Side-chain replacements in an antibody Fv against bacterial thioredoxin

Target, bacterial thioredoxin (residues written without a prefix): MSKVQHLDEAGLTQALAAHELILLAFWAPWCGPCQAFAPVFAEIADDYDEVLFGKVNVDAEPGLAAQFAVRSIPLVMAIREGVVLYAQPGGVSASALRELLAHVQAVDMQEVRAALAAEKDEPDV

Starting Fv (heavy chain H: and light chain L:, each numbered sequentially): VH: EVQLVESGGGLVQPGGSLRLSCAASGFPGYLAYMHWVRQSPGKGLEWVARIRPSDGTTRYADSVKGRFTISADTSKNTAYLQMNSLRAEDTAIYYCSRGDFSTPGTLDYWGQGTLVTVSS VL: DIQMTQSPILLSASVGDRVTITCRASQDIKKYLAWYQQRTNGSPRLLIYSSSKLQSGVPSRFSGSRSGTDFTLTISSLQPEDEADYYCQQYYGSRWTFGAGTKVEIK

Predicted complex (target, then binder):
């Protein structure tokens, strides 16, 4: 059973409601580096039962690509409790992806939400 | 493991310009800031500027606003500080610093510092 | 800007002493205060964040507390390697500020 899910807009909305942590890869069929990264992404997905690994085809989902300001692919994005914690273009090695997940899982989300709330209350200068 | 390396410091005359660089290793968090903090002889730490590379949001201390510009190149995990119209009181060791992976606000990692001397 | 008033400026103590440094914010900053250590010729090092949370790798003799806008860094039993400058820093507002620093000397 493939752990990697192909997501459209409705699928991503459902994934955000059902999973605390989501790891996304934005890709396209014409993207060579995306093809090189795909087996790494799939391999790591098998090891993390509580993390949703999703792929978004930017040709099929231009609205999602625009919504997330995707300008370069492959793009790896980590979303935890509805907050983007990582978003970088470029594929990564398997060991780097495991390290990324360890970082994301260690985050104190209460501190993150408090910091974001404080930023919204400050006027720009 | 995060490492930060500053470069670009040196001796410059008043009114001159310098550009500092800070190369970072490790994973840059989406919400993390990169900062410049300076320390002059006999004075404590003074926060200078920060940028959140993910959205380009910047903030500056009043003492440098209009003269210094912070920028970032996310593809190189590098921040820059362009310093124009330099004054004697800008003489300091300039540290770059980065928050932890996820949270803005704290200065979790610090470089070794680069000395900027503004003198006639 | 939010002003951070740190005291004392200079503190001299013996190894084994309990050391207390205070920092007062000019307005409510909630829990968003950090403490840093800087040894001679070194870069600053984060000790405490969120007023009282110990950073990874920092010895447990360091602790932090908050009462309203008053914040305290405590070293429960001063060690020779704790001789350093200590700074508080608020990260509540958009323009972050440091206290003026406290020099801790062994003697």
């Amino acid at each position: 059973m493939s752990k990697v899910q192909h997501l459209d807009e409705a699928g991503l909305t459902q994934a955000l409601a059902a999973h605390e942590l989501i790891l996304l890869a934005f890709w396209a069929p014409w993207c060579g580096p995306c093809q090189a990264f795909a087996p790494v992404f799939a391999e790591i997905a098998d090891d993390y039962d509580e993390v949703l690994f999703g792929k978004v085809n930017v040709d099929a989902e231009p609205g999602l690509a625009a919504q997330f300001a995707v300008r370069s692919i492959p793009l790896v994005m980590a979303i935890r409790e509805g907050v983007v914690l990582y978003a970088q273009p470029g594929g990564v090695s398997a060991s780097a992806l495991r390290e990324l997940l360890a970082h994301v899982q260690a985050v104190d989300m209460q501190e993150v939400r408090a910091a974001l709330a404080a930023e919204k209350d400050e006027p720009d200068v | 493991e995060v490492q930060l390396v500053e470069s670009g410091g040196g001796l410059v005359q008043p009114g001159g310009s310098l550009r500092l660089s800070c190369a970072a290793s490790g994973f840059p968090g989406y919400l993390a800031y990169m900062h410049w903090v300076r320390q002059s002889p006999g004075k404590g730490l003074e926060w200078v500027a920060r940028i959140r590379p993910s959205d380009g949001t910047t903030r500056y201390a009043d003492s440098v606003k209009g003269r210094f510009t912070i920028s970032a190149d996310t593809s190189k995990n590098t921040a820059y500080l362009q310093m124009n119209s330099l004054r004697a009181e800008d003489t300091a060791i300039y540290y770059c610093s980065r928050g932890d992976f996820s949270t803005p606000g704290t200065l979790d990692y610090w470089g070794q510092g680069t000395l900027v001397t503004v003198s006639s | 800007d939010i002003q951070m008033t740190q005291s004392p400026i200079l503190l001299s103590a013996s190894v084994g002493d309990r050391v207390t440094i205070t920092c007062r914010a000019s307005q409510d900053i909630k829990k968003y205060l950090a403490w840093y250590q800087q040894r001679t010729n070194g870069s600053p090092r984060l000790l405490i964040y969120s007023s009282s949370k110990l950073q990874s790798g920092v010895p447990s003799r360091f602790s932090g507390s908050r009462s309203g806008t008053d914040f305290t860094l405590t070293i429960s039993s001063l060690q020779p390697e704790d001789e350093a400058d200590y700074y508080c820093q608020q990260y509540y507002g958009s323009r972050w500020t440091f206290g003026a620093g406290t020099k801790v000397e062994i003697k």

All structures and binding outcomes here are in silico predictions from a model, not measurements.

1. H:P28->I, H:D108->N and L:Q55->A together outperformed the starting Fv in silico, and all were carried forward. In CDR-H1, the proline had rested against target Q88, whereas the isoleucine hydrogen-bonded to it through its backbone. Removing a proline frees a backbone NH and changes the shapes open to a loop, which may have mattered. The other positions had no lasting target contact, but no replacement was tested alone.

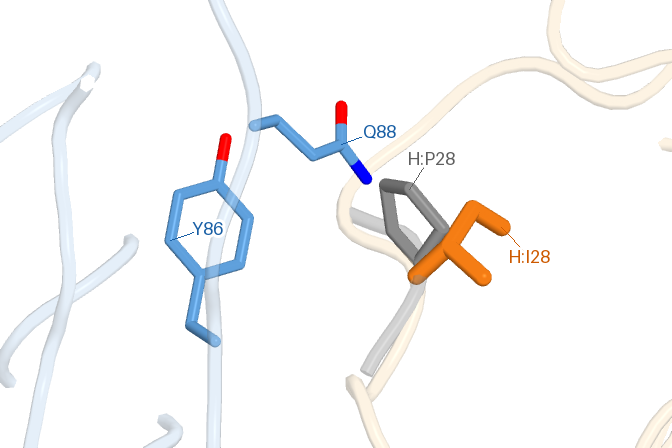
H:P28->I is shown near target Y86 and Q88, with the old side chain gray, the new one orange and target residues blue. These views use one predicted model apiece and draw its polar contacts as dashes; only those that persist from model to model count as bonds in the text.

2. With H:F101->D and L:Y49->R, predicted binding was far weaker than for design 1, the best design so far. H:F101 in CDR-H3 had lain against target L85, Y86, H103 and V107, while L:Y49 only grazed E111. The new design could not be placed reliably on the target. Putting a carboxylate in a largely nonpolar patch is a plausible cause, though the arginine may have contributed.

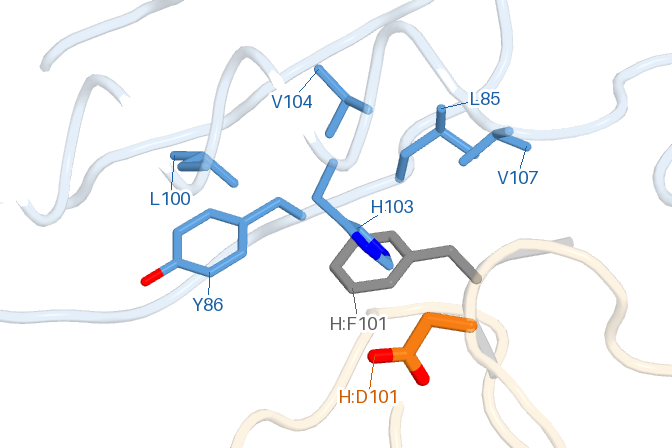
H:F101->D is shown with target L85, Y86, L100, H103, V104 and V107.

3. H:D55->E and H:G105->S, added to design 1, had a positive predicted effect and were kept. Neither acid at H:55 held a steady contact, and the new CDR-H3 serine only brushed target A115. Serine may have restrained the loop more than glycine did, but the contacts do not explain the gain.

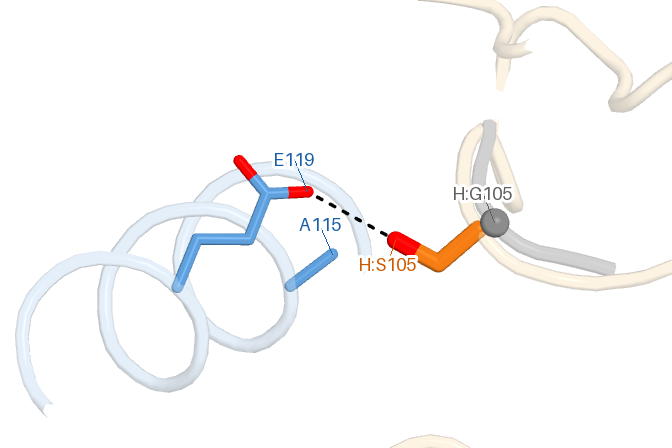
H:G105->S appears beside target A115 and E119.

4. H:S102->M was expected to hurt greatly relative to design 3. The CDR-H3 serine had sat against target D108 and hydrogen-bonded to its backbone; methionine made only a backbone-to-backbone bond there. Elsewhere, H:F27 lost L100 and H103, and L:K31 lost its salt bridge to E111, despite new bonds to A115 and E119. The longer side chain probably shifted the Fv because it did not fit this site.

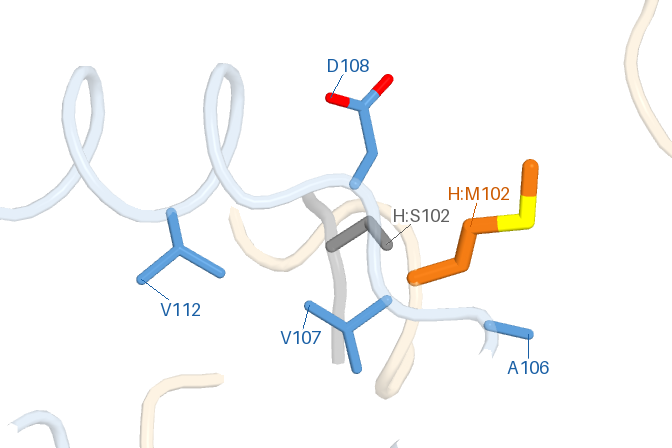
H:S102->M is drawn with target A106, V107, D108 and V112.

5. H:F27->I underperformed design 3 in silico. The CDR-H1 phenylalanine had spanned target Y86 on a strand and A96, E99, L100 and H103 on a helix. Isoleucine kept all but H103, and L:Y32 lost A118, although H:F101 gained L100 and V104. A short, beta-branched side chain may cover this broad surface less well than a flat ring.

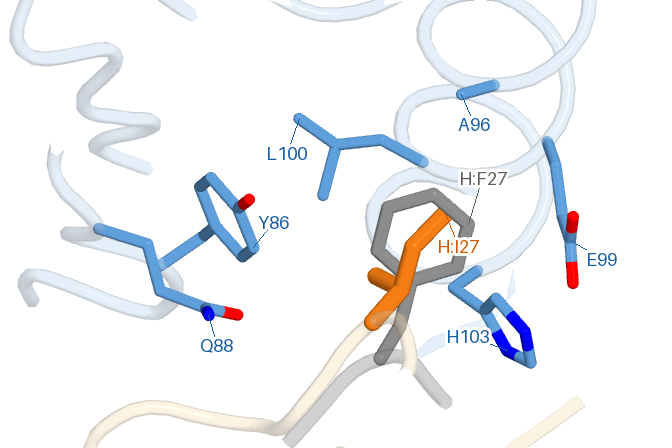
H:F27->I is shown among target Y86, Q88, A96, E99, L100 and H103.

6. For H:P104->Y, the predicted effect on design 3 was strongly negative. The proline had rested on target A115, while tyrosine reached L85 and V112 and hydrogen-bonded to the L85 backbone. Meanwhile, H:S102 lost its hydrogen bond to D108, L:Y32 its contact with A118, and L:K53 its salt bridge to E111. The compact, rigid proline probably held CDR-H3 in a shape that let its neighbors engage.

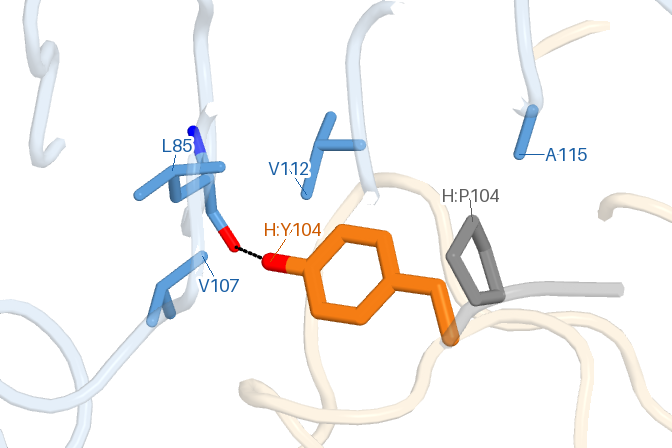
H:P104->Y appears with target L85, V107, V112 and A115.

7. H:F27->L with H:R52->W gave much weaker predicted binding than design 3. Leucine retained target Y86, E99 and L100 but not A96 or H103. In CDR-H2, tryptophan traded the arginine's salt bridge with E119 for packing against L116 and E119. H:R50 took up a bridge to E119, but H:P104 lost A115 and L:Y32 lost A118. A bulky neutral ring may suit that acidic spot poorly, although either replacement could have contributed.

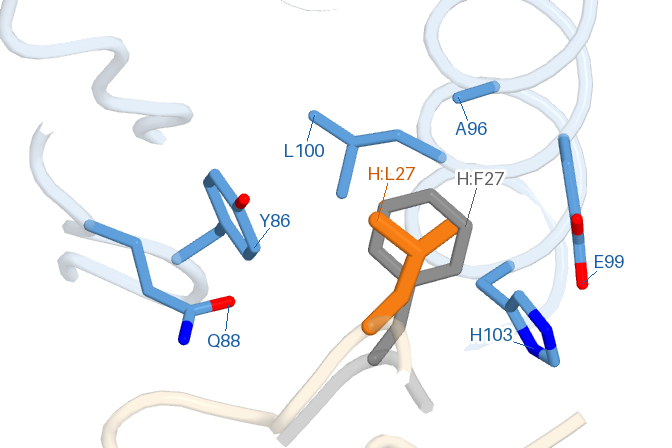
H:F27->L is drawn with target Y86, Q88, A96, E99, L100 and H103.

8. H:S102->N, L:K30->Y and L:S94->Y were together expected to hurt, leaving design 3 the best design so far. Asparagine preserved the serine's contacts with target D108 and added V107. L:Y94 added a hydrogen bond to E122, and L:30 had no steady contact before or after. The visible cost was the hydrogen bond from L:S50 to E111, so the contacts explain the decline poorly.

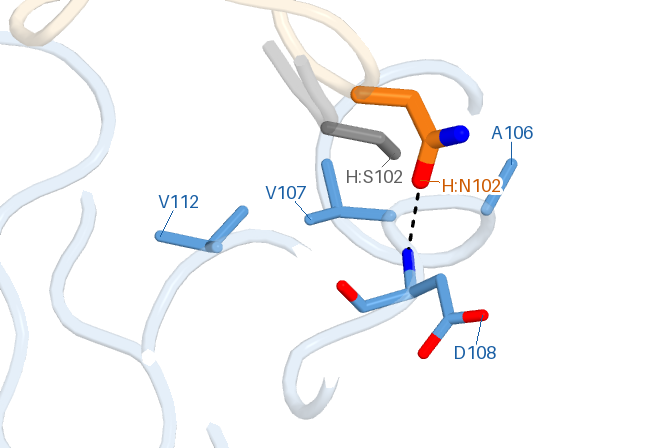
H:S102->N is shown beside target A106, V107, D108 and V112.

9. H:F27->L, H:R59->M and L:Y32->R left predicted binding about level with design 3 and were not kept. Leucine again gave up target A96 and H103, while H:F101 gained L100 and V104. Methionine dropped marginal contacts with E122 and P123, L:R32 lay on A118 as tyrosine had, and L:K31 lost its bridge to E111. Leucine was thus tolerable in this company, which suggests that the tryptophan was the larger problem in design 7.

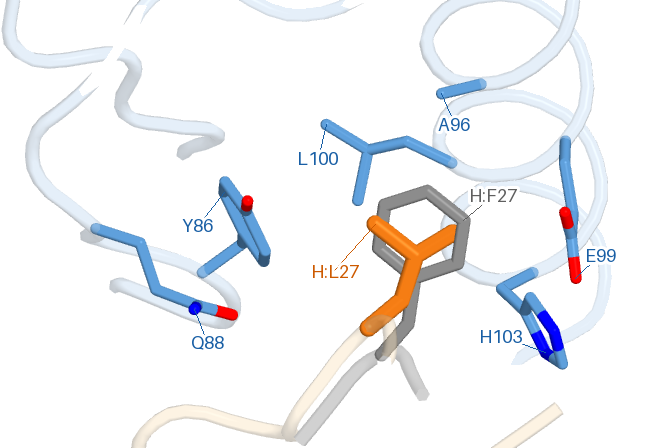
H:F27->L appears among target Y86, Q88, A96, E99, L100 and H103.

10. Pairing H:F27->Y with L:Y32->R underperformed design 3 by a wide margin in silico. Tyrosine hydrogen-bonded to the backbone of target A96 but left Y86, and L:R32 now only skimmed E111, A114 and A115. H:R50 replaced H:R52 as the partner of E119, H:P104 moved from A115 to V112, and L:K31 lost E111. Since design 9 had tolerated the same arginine, the added hydroxyl may have displaced the ring, though it was not tested alone.

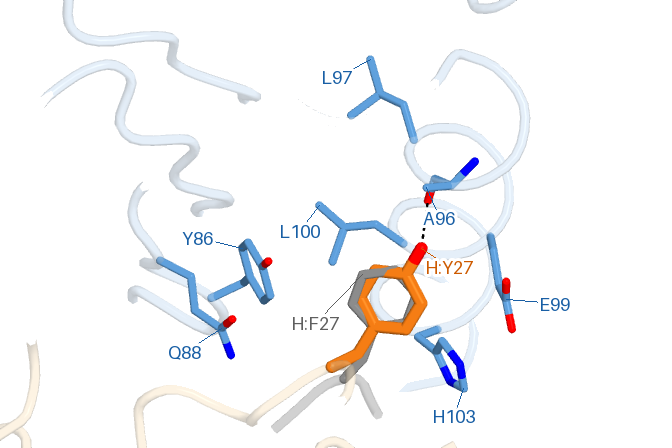
H:F27->Y is shown with target Y86, Q88, A96, L97, E99, L100 and H103.

11. The predicted effect of H:L31->M, H:F101->Y and H:S105->G on design 3 was strongly negative, and no dependable bound arrangement emerged. H:L31 had contacted target L116, H:F101 had covered the patch around L85 and Y86, and H:S105 had brushed A115. A hydroxyl may be unwelcome in that nonpolar patch, but the flexible methionine or the return to glycine could also be responsible.

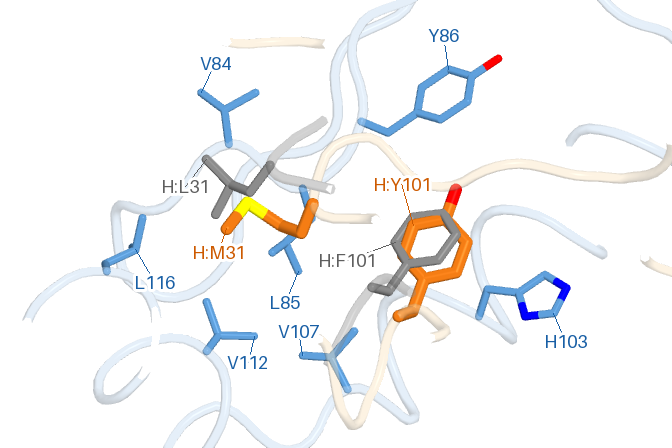
H:F101->Y and H:L31->M are drawn with target V84, L85, Y86, H103, V107, V112 and L116.

12. H:Y30->I, H:R52->E and L:Y32->M were expected to hurt severely compared with design 3, and the modelled complex was too uncertain to assign new contacts. H:Y30 had lain along the target strand from V84 to A87, with a backbone-to-backbone bond to L85, and L:Y32 had covered A118. Glutamate at H:52 would face its former salt-bridge partner, E119, with a like charge. Both repulsion and lost aromatic packing are plausible causes.

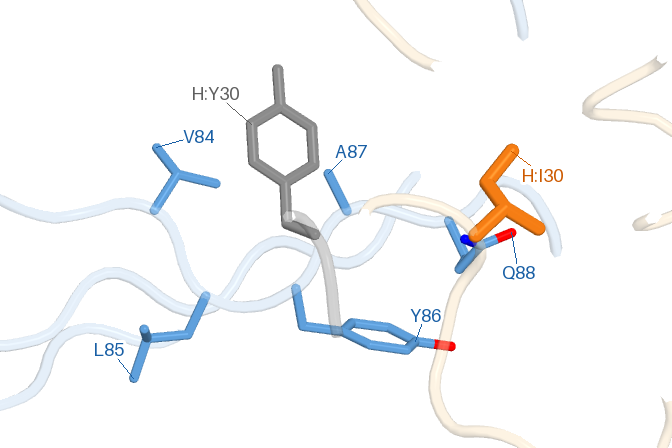
H:Y30->I is laid onto the earlier design's pose beside target V84, L85, Y86, A87 and Q88.

13. After H:G29->H, predicted binding was far weaker than for design 3. The CDR-H1 glycine had scarcely reached target L85, whereas histidine pressed against L85 and V112. New bonds formed to A115 and E119, but H:S102 lost its hydrogen bond to D108, H:P104 left A115 and L:K31 lost E111. As in design 6, a ring inserted near L85 and V112 seems to have disturbed the surrounding fit.

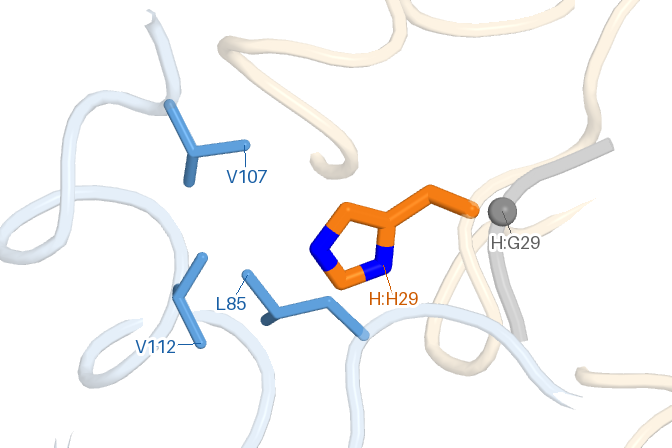
H:G29->H appears with target L85, V107 and V112.

14. L:Y92->R outperformed design 3 in silico and gave the new best design so far. The CDR-L3 tyrosine had only grazed target A118 and E122. Arginine lay against D121, formed a salt bridge with it and hydrogen-bonded to its backbone. Around it, L:K30 also bridged to D121, L:I2 met P123, and L:G93 made a backbone-to-backbone bond with A118. A long cation apparently anchored the acidic tail, outweighing the lost bridge from L:K31 to E111.

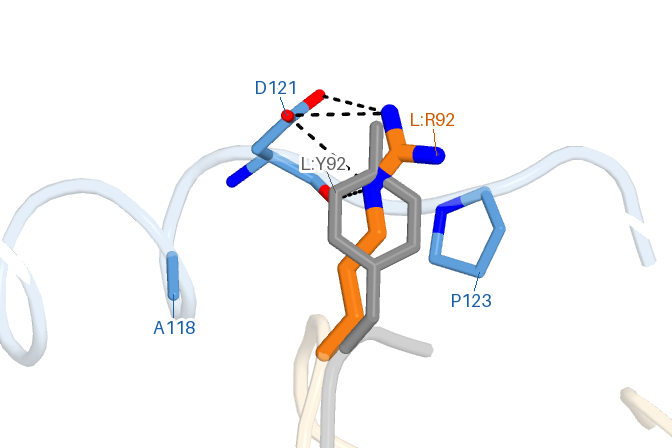
L:Y92->R is shown with target A118, D121 and P123.

15. L:R92->K and L:S94->N had a negative predicted effect relative to design 14. Lysine kept the charge but made only glancing contact with target D121 and E122. Asparagine exchanged the serine's hydrogen bonds to E122 for one to the P123 backbone, and the L:I2 and L:G93 contacts disappeared. Arginine's broad guanidinium group may matter beyond its charge, though the two replacements were not separated.

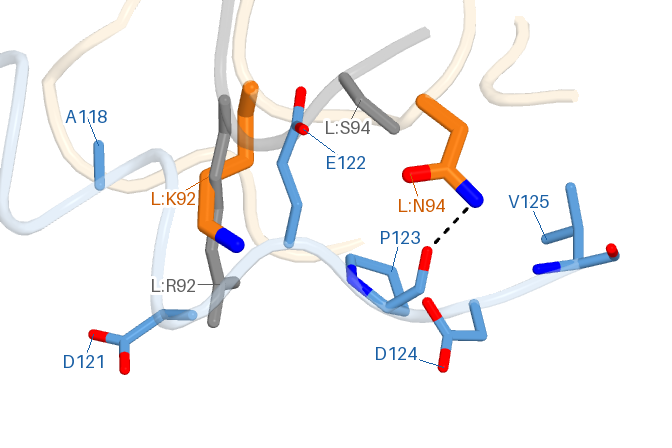
L:R92->K and L:S94->N are drawn with target A118, D121, E122, P123, D124 and V125.

Design 14 was the best overall, with far stronger predicted binding than the start. It carried H:P28->I, H:D55->E, H:G105->S, H:D108->N, L:Q55->A and L:Y92->R.

Final Fv: VH: EVQLVESGGGLVQPGGSLRLSCAASGFIGYLAYMHWVRQSPGKGLEWVARIRPSEGTTRYADSVKGRFTISADTSKNTAYLQMNSLRAEDTAIYYCSRGDFSTPSTLNYWGQGTLVTVSS VL: DIQMTQSPILLSASVGDRVTITCRASQDIKKYLAWYQQRTNGSPRLLIYSSSKLASGVPSRFSGSRSGTDFTLTISSLQPEDEADYYCQQYRGSRWTFGAGTKVEIK

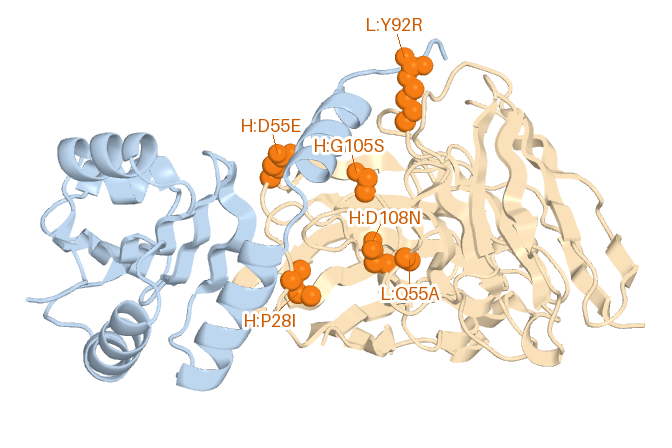
The whole final complex is shown with the target pale blue, the Fv pale orange and side chains that differ from the start as orange spheres.

Against this target, the predictions favor aromatic cover of the nonpolar strand and helix: phenylalanines at H:27 and H:101 around target Y86 and H103, and tyrosine at H:30 along V84 to A87. Leucine at H:27 was tolerated in one combination, but isoleucine was disfavored, as was every design that put a polar group at H:27 or H:101.

Around that core, the predictions favor positive charges facing the target's acids: H:R52 at E119, L:K53 at E111, and L:R92 and L:K30 at D121, with L:S94 hydrogen-bonding to E122. Arginine at L:92 was the only improvement traced to a single replacement. They also favor keeping H:G29, H:S102 and H:P104 small. Larger side chains there made new contacts while breaking established ones, and predicted binding weakened.